Researcher: The target is PTS sugar transporter subunit IIA: MNGNGLETRLSRILDAECVRLGFRAATPDDAVERLLGPVLIREGFPPEAAASALEAIRNRERAGSTIVGNVALPHARVAGLKRIVASIGLNAEGVFESGPLATRVVLTFASPERATVEHLRFLAQVAQIFRADDVVPALLAAAGSGPGEVLEVLRARERA

The starting nanobody is: QVQLVESGGGLVQAGGSLRLSCTASGYTSKIVYTAWYRQAPGKERELVAAIFMFGGTYYADSVKGRFTISRDNTKNTVSLQMDSLKPEDTAVYYCNAGAARGGRFGFSEFWGQGTQVTVSS

Modeller: Every structure and outcome here is computed, and nothing is measured.

Researcher: Is the binder mutant Y33->M + Y58->P predicted to improve on the start?

Modeller: No, it is a large step backward. Binder Y33 rests on target P47, E48 and A51, and binder Y58 on target P38 and I41. With both rings gone, the mutant has no reliable placement, though neither change can be blamed alone.

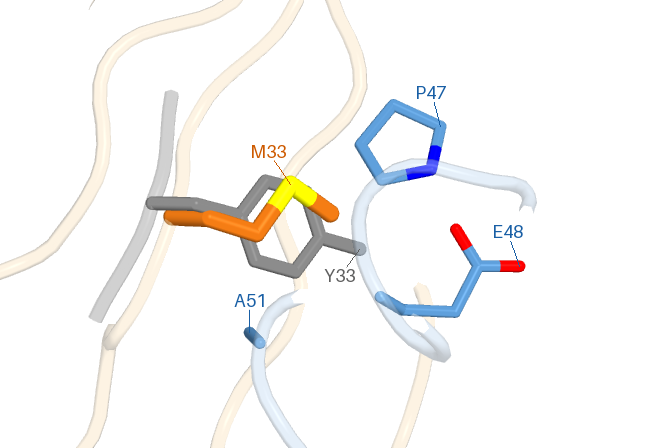
Y33->M beside target P47, E48 and A51, with the old side chain gray, the new one orange and target residues blue. Only one of the repeated predictions is pictured each time, with dashes for its possible hydrogen bonds; the discussion ignores those that don't recur across predictions.

Researcher: Would Y33->F alone count as affinity-maturing?

Modeller: No, predicted affinity stays about flat, so the start remains the working design. The ring keeps target P47 and E48 but loses A51, suggesting that the hydroxyl adds little.

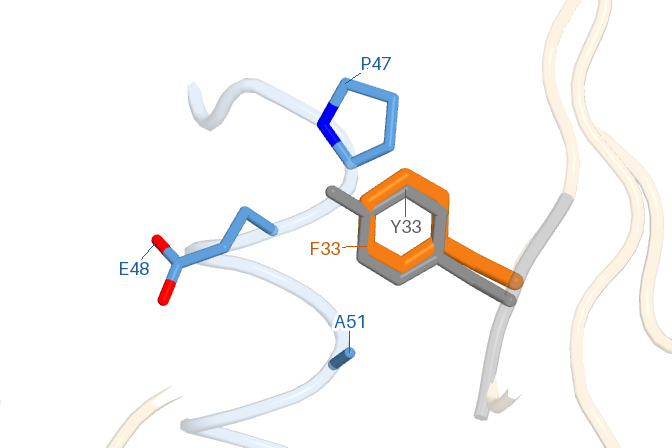
Y33->F beside target P47, E48 and A51.

Researcher: Does Y33->F + E109->Q retain less affinity than the working design?

Modeller: No, it is predicted to hold more, and both changes carry forward. In CDR3, binder E109 only grazes target E48, whereas glutamine lies against it and forms a hydrogen bond. Binder F52 also gains target P47. Since Y33->F alone is neutral, the benefit probably comes from replacing a repelling negative charge with a neutral amide.

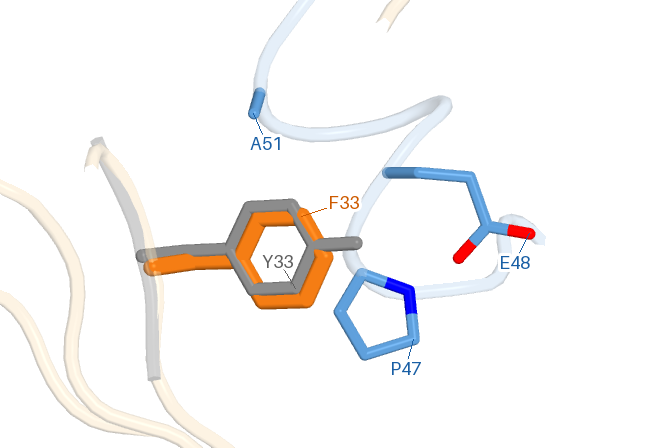
Y33->F with target P47, E48 and A51.

Researcher: Should F52->Y + F54->V go into affinity maturation?

Modeller: No, it severely undermines predicted binding. In CDR2, binder F52 sits against target E33 and a hydrophobic patch including I41 and L54, while binder F54 meets target D29, D30, E33 and R58. The mutant finds no dependable pose. The patch may resist a hydroxyl, but the changes are not separated.

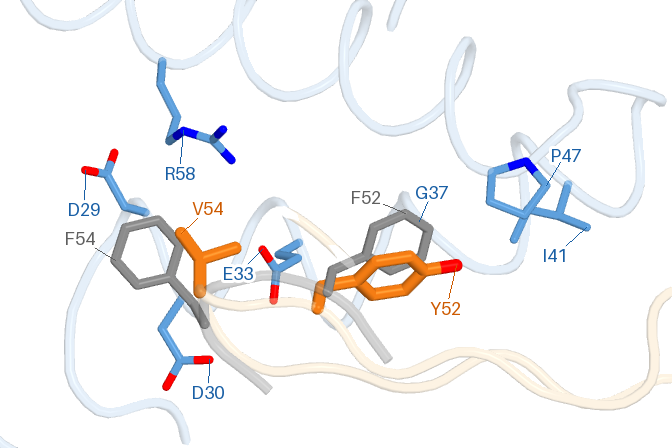
F52->Y + F54->V laid onto the earlier pose, near target D30, E33 and I41.

Researcher: Is F33->L + Y58->P a predicted improvement?

Modeller: No, it is a major setback. The rings covering target P47 and E48, and P38 and I41, disappear, and the placement becomes uncertain. Both mutants with proline at binder position 58 fare badly, perhaps because it distorts the strand, but both also lose the ring at 33.

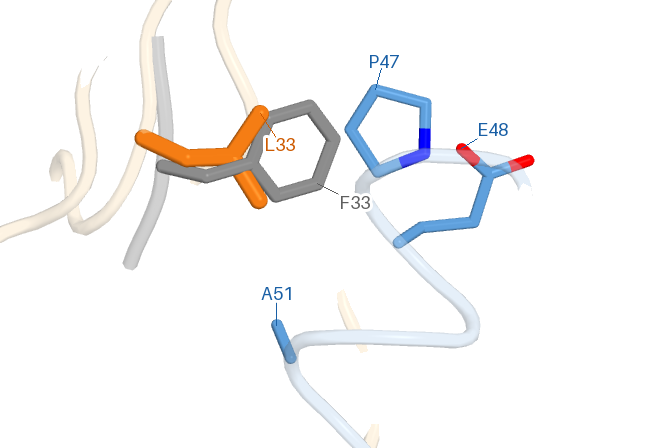
F33->L beside target P47, E48 and A51.

Researcher: Would G55->E + T57->W mature affinity?

Modeller: No, it sharply erodes predicted affinity. The backbone of binder G55 hydrogen-bonds to target E33, and binder T57 just brushes target P38. No convincing complex emerges afterward. An acid near target E33 or the bulk of tryptophan could be responsible.

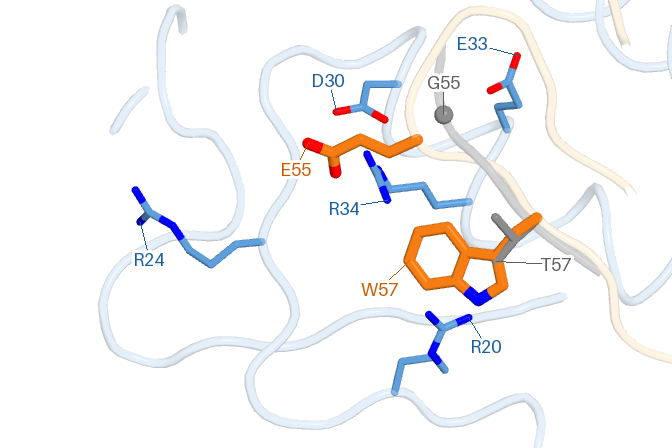
G55->E + T57->W laid onto the earlier pose, near target D30, E33 and R34.

Researcher: Does F52->M + F54->D retain less affinity?

Modeller: Yes, far less is predicted. Binder F52 gives up its ring on the hydrophobic patch, and aspartate replaces a ring lying against target D29, D30 and E33. Lost packing and charge repulsion are plausible causes, though there is no trustworthy pose to check.

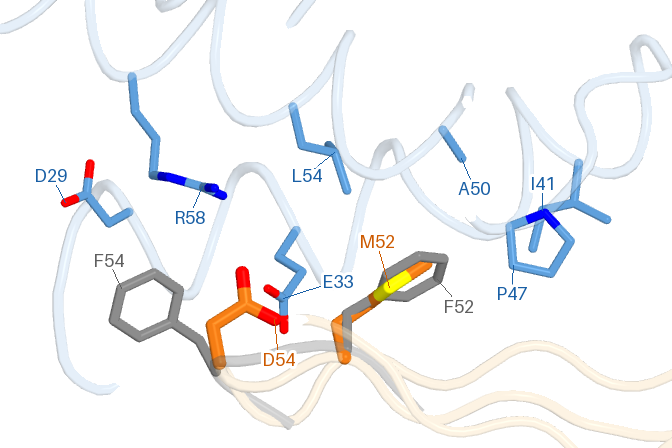
F52->M + F54->D laid onto the earlier pose, near target D29, E33 and L54.

Researcher: Should T57->P + R104->K be included?

Modeller: No, modelled binding suffers greatly. Binder T57 hardly reaches target P38, and binder R104 has no stable partner, so contacts do not explain why the placement becomes unreliable. Proline may disturb the CDR2 backbone.

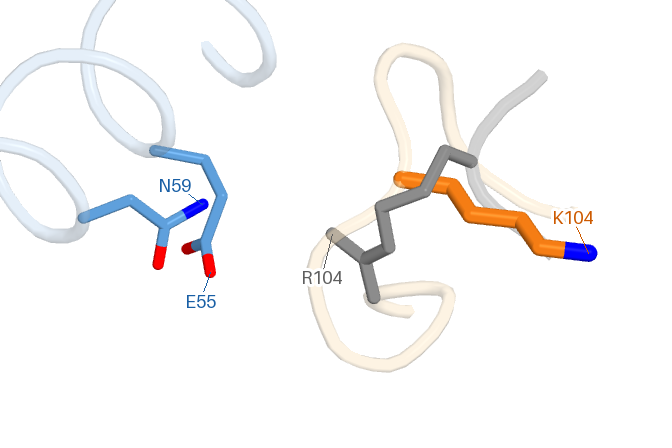
R104->K with target E55 and N59.

Researcher: Is F54->A predicted to beat the working design?

Modeller: Yes, it is an improvement and is kept. Alanine retains target D30 and E33, including the backbone hydrogen bond to E33, and trades target D29 and R58 for R34. Nearby, binder F52 exchanges target P47 for G37, and binder Y58 gains target R42, while binder L47 loses target I41 and binder G55 loses its hydrogen bond. A small side chain may let the loop settle better against the helix.

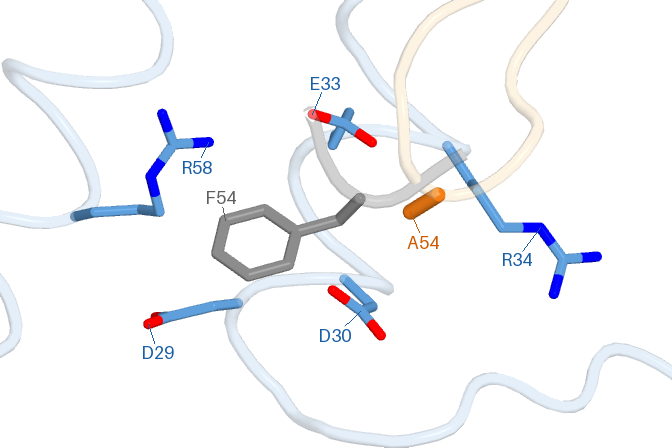
F54->A among target D29, D30, E33, R34 and R58.

Researcher: Would A50->V + G56->K be affinity-maturing?

Modeller: No, computed affinity falls steeply. Binder A50 lightly touches target I41 and P47, and binder G56 skims target R34 and P38. The mutant cannot be placed with confidence. Space may be tight, and lysine would bring positive charge near target R34.

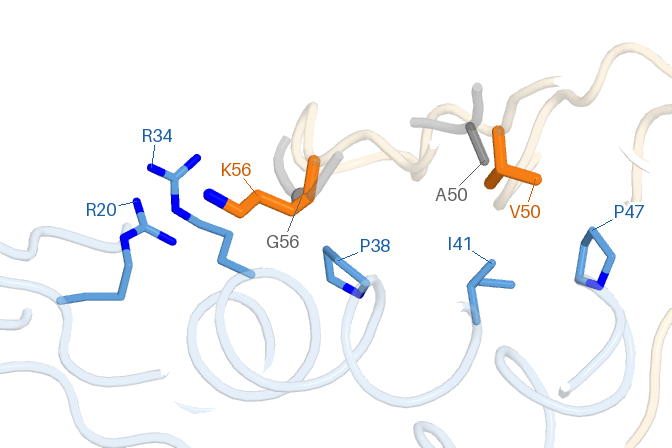
A50->V + G56->K near target R34, P38, I41 and P47.

Researcher: Does A54->T retain less affinity?

Modeller: Yes, it is predicted to retain less. Threonine keeps alanine's contacts with target D30, E33 and R34 and adds a hydrogen bond to E33, while binder F52 gains target P38. These gains do not explain the decline; perhaps a branched, polar side chain costs more to bury than the bond repays.

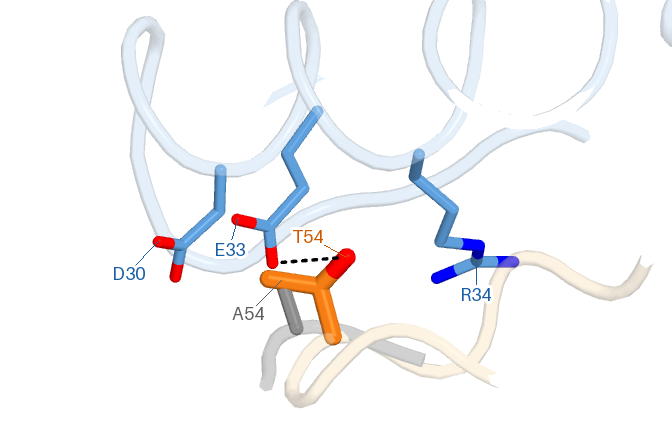
A54->T beside target D30, E33 and R34.

Researcher: Should M53->K + T57->I go into affinity maturation?

Modeller: Yes, it boosts predicted binding, and both join the working design. Contacts give no clear reason: before and after, binder 53 only grazes target E33, and binder 57 target P38. Lysine may complement the acidic surface and isoleucine may steady the strand, but neither is tested alone.

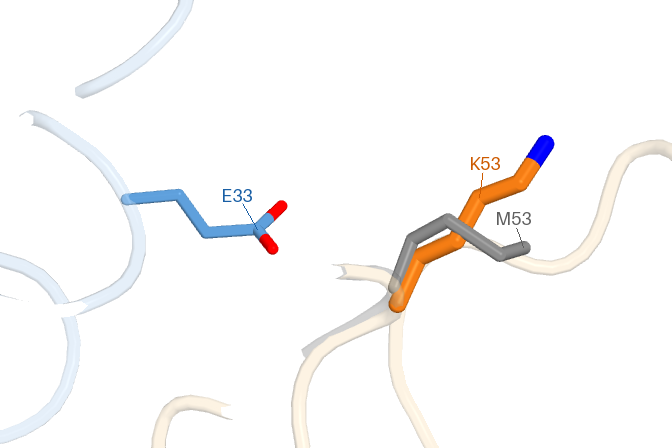
M53->K beside target E33.

Researcher: Is F33->Y + F107->H a predicted improvement?

Modeller: No, it is roughly equal and is not kept. Either ring at binder 33 covers target P47, E48 and A51. Histidine at binder 107 preserves contact with target A51 and S52 and adds a hydrogen bond to S52, without evident benefit.

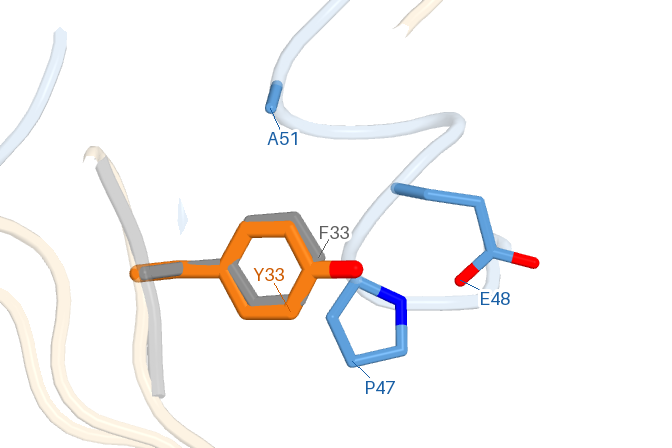
F33->Y beside target P47, E48 and A51.

Researcher: Would R104->H + F107->Y mature affinity?

Modeller: No, expected affinity stays about level, so the working design stands. Binder 104, previously without a steady partner, now meets target E55. Tyrosine keeps target A51 and S52 and hydrogen-bonds to the A51 backbone. Such polar contacts may merely replace those with water.

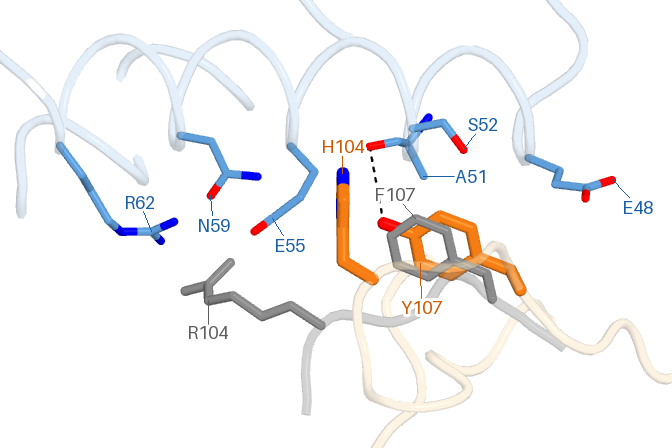
R104->H + F107->Y near target A51, S52 and E55.

Researcher: Does F33->Y + G55->D retain less affinity?

Modeller: No, about the same is predicted, and it is not adopted. Binder 33 keeps its partners, and aspartate, like glycine, only brushes target E33 and R34, although binder K64 loses a salt bridge to target E17. An acid at binder 55 is therefore tolerable here, which shifts suspicion for the earlier G55->E + T57->W result toward tryptophan.

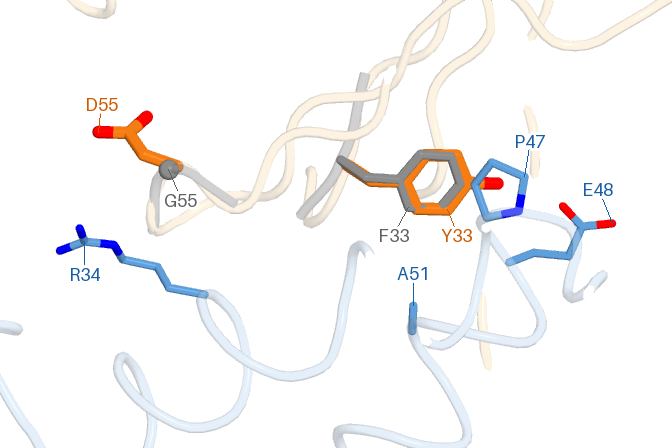
F33->Y + G55->D near target R34, P47, E48 and A51.

Researcher: Should G56->L be included?

Modeller: No, it badly undermines predicted binding. Where glycine skims target R34 and P38, leucine presses on target E33, G37 and P38, with a backbone hydrogen bond to E33. Despite further gains elsewhere, binder F52 loses target G37 and L54, and binder Y58 loses target P38. Leucine seems to crowd both rings out of position.

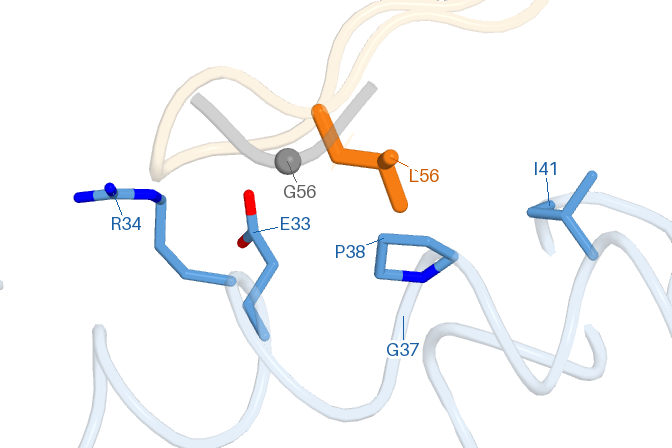
G56->L among target E33, R34, G37 and P38.

Researcher: Is A50->L + G56->M predicted to improve on the working design?

Modeller: No, it is a step backward. Leucine turns a light touch on target I41 and P47 into full contact, and methionine makes the same contacts as leucine at binder 56. Binder F52 loses target G37 and I41, and binder Y58 loses target P38, again suggesting displaced rings.

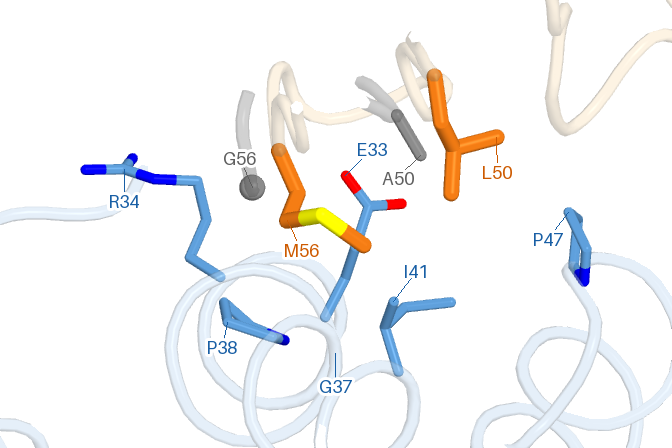
A50->L + G56->M among target E33, G37, P38, I41 and P47.

Researcher: Would G56->R + R104->K count as affinity-maturing?

Modeller: No, predicted affinity erodes heavily, and no reliable pose remains. Binder R104 has no lasting contact to lose, while arginine at binder 56 adds bulk and charge beside target R34 and P38. Given the other mutants at 56, that change is the likelier cause.

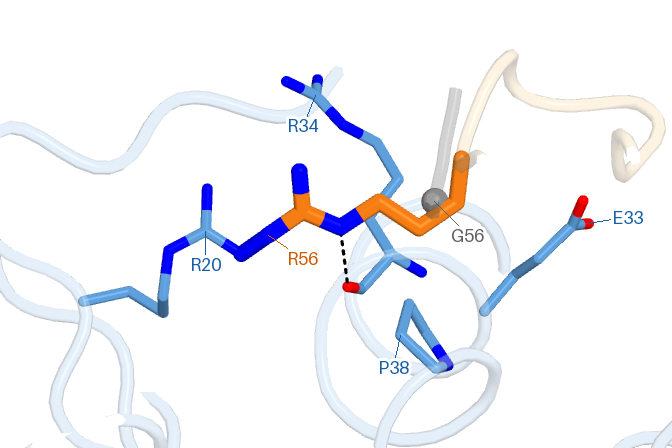
G56->R near target E33, R34 and P38.

Researcher: Which design comes out best overall?

Modeller: The one carrying Y33->F + M53->K + F54->A + T57->I + E109->Q, which has a confidently modelled interface and is predicted to be far better than the start: QVQLVESGGGLVQAGGSLRLSCTASGYTSKIVFTAWYRQAPGKERELVAAIFKAGGIYYADSVKGRFTISRDNTKNTVSLQMDSLKPEDTAVYYCNAGAARGGRFGFSQFWGQGTQVTVSS

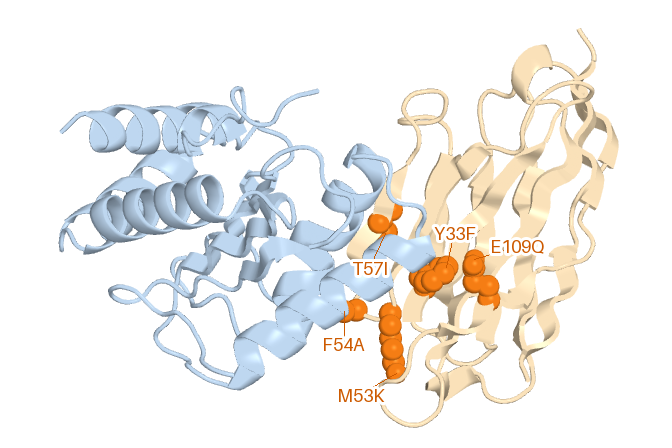
The final complex, with the target pale blue, the binder pale orange and side chains that differ from the start as orange spheres.

Researcher: What does this target want from a binder?

Modeller: The predictions favor aromatic rings against its helices: phenylalanine or tyrosine at binder 33 over target P47, E48 and A51, binder F52 around target G37, I41 and L54, and binder Y58 on target P38, I41 and R42. The last two are only ever changed alongside other positions, so their importance is inferred.

They also favor a small alanine at binder 54, with its backbone bonded to target E33, glycine at binder 56, and neutral glutamine at binder 109 facing target E48. Binder K53 and I57 help as a pair, while binder 107 accepts several rings against target A51 and S52. They argue against bulk at binder 56 and, less certainly, proline at 57 or 58 and tryptophan at 57. Extra contacts do not assure better predicted binding, especially when they displace existing aromatic packing.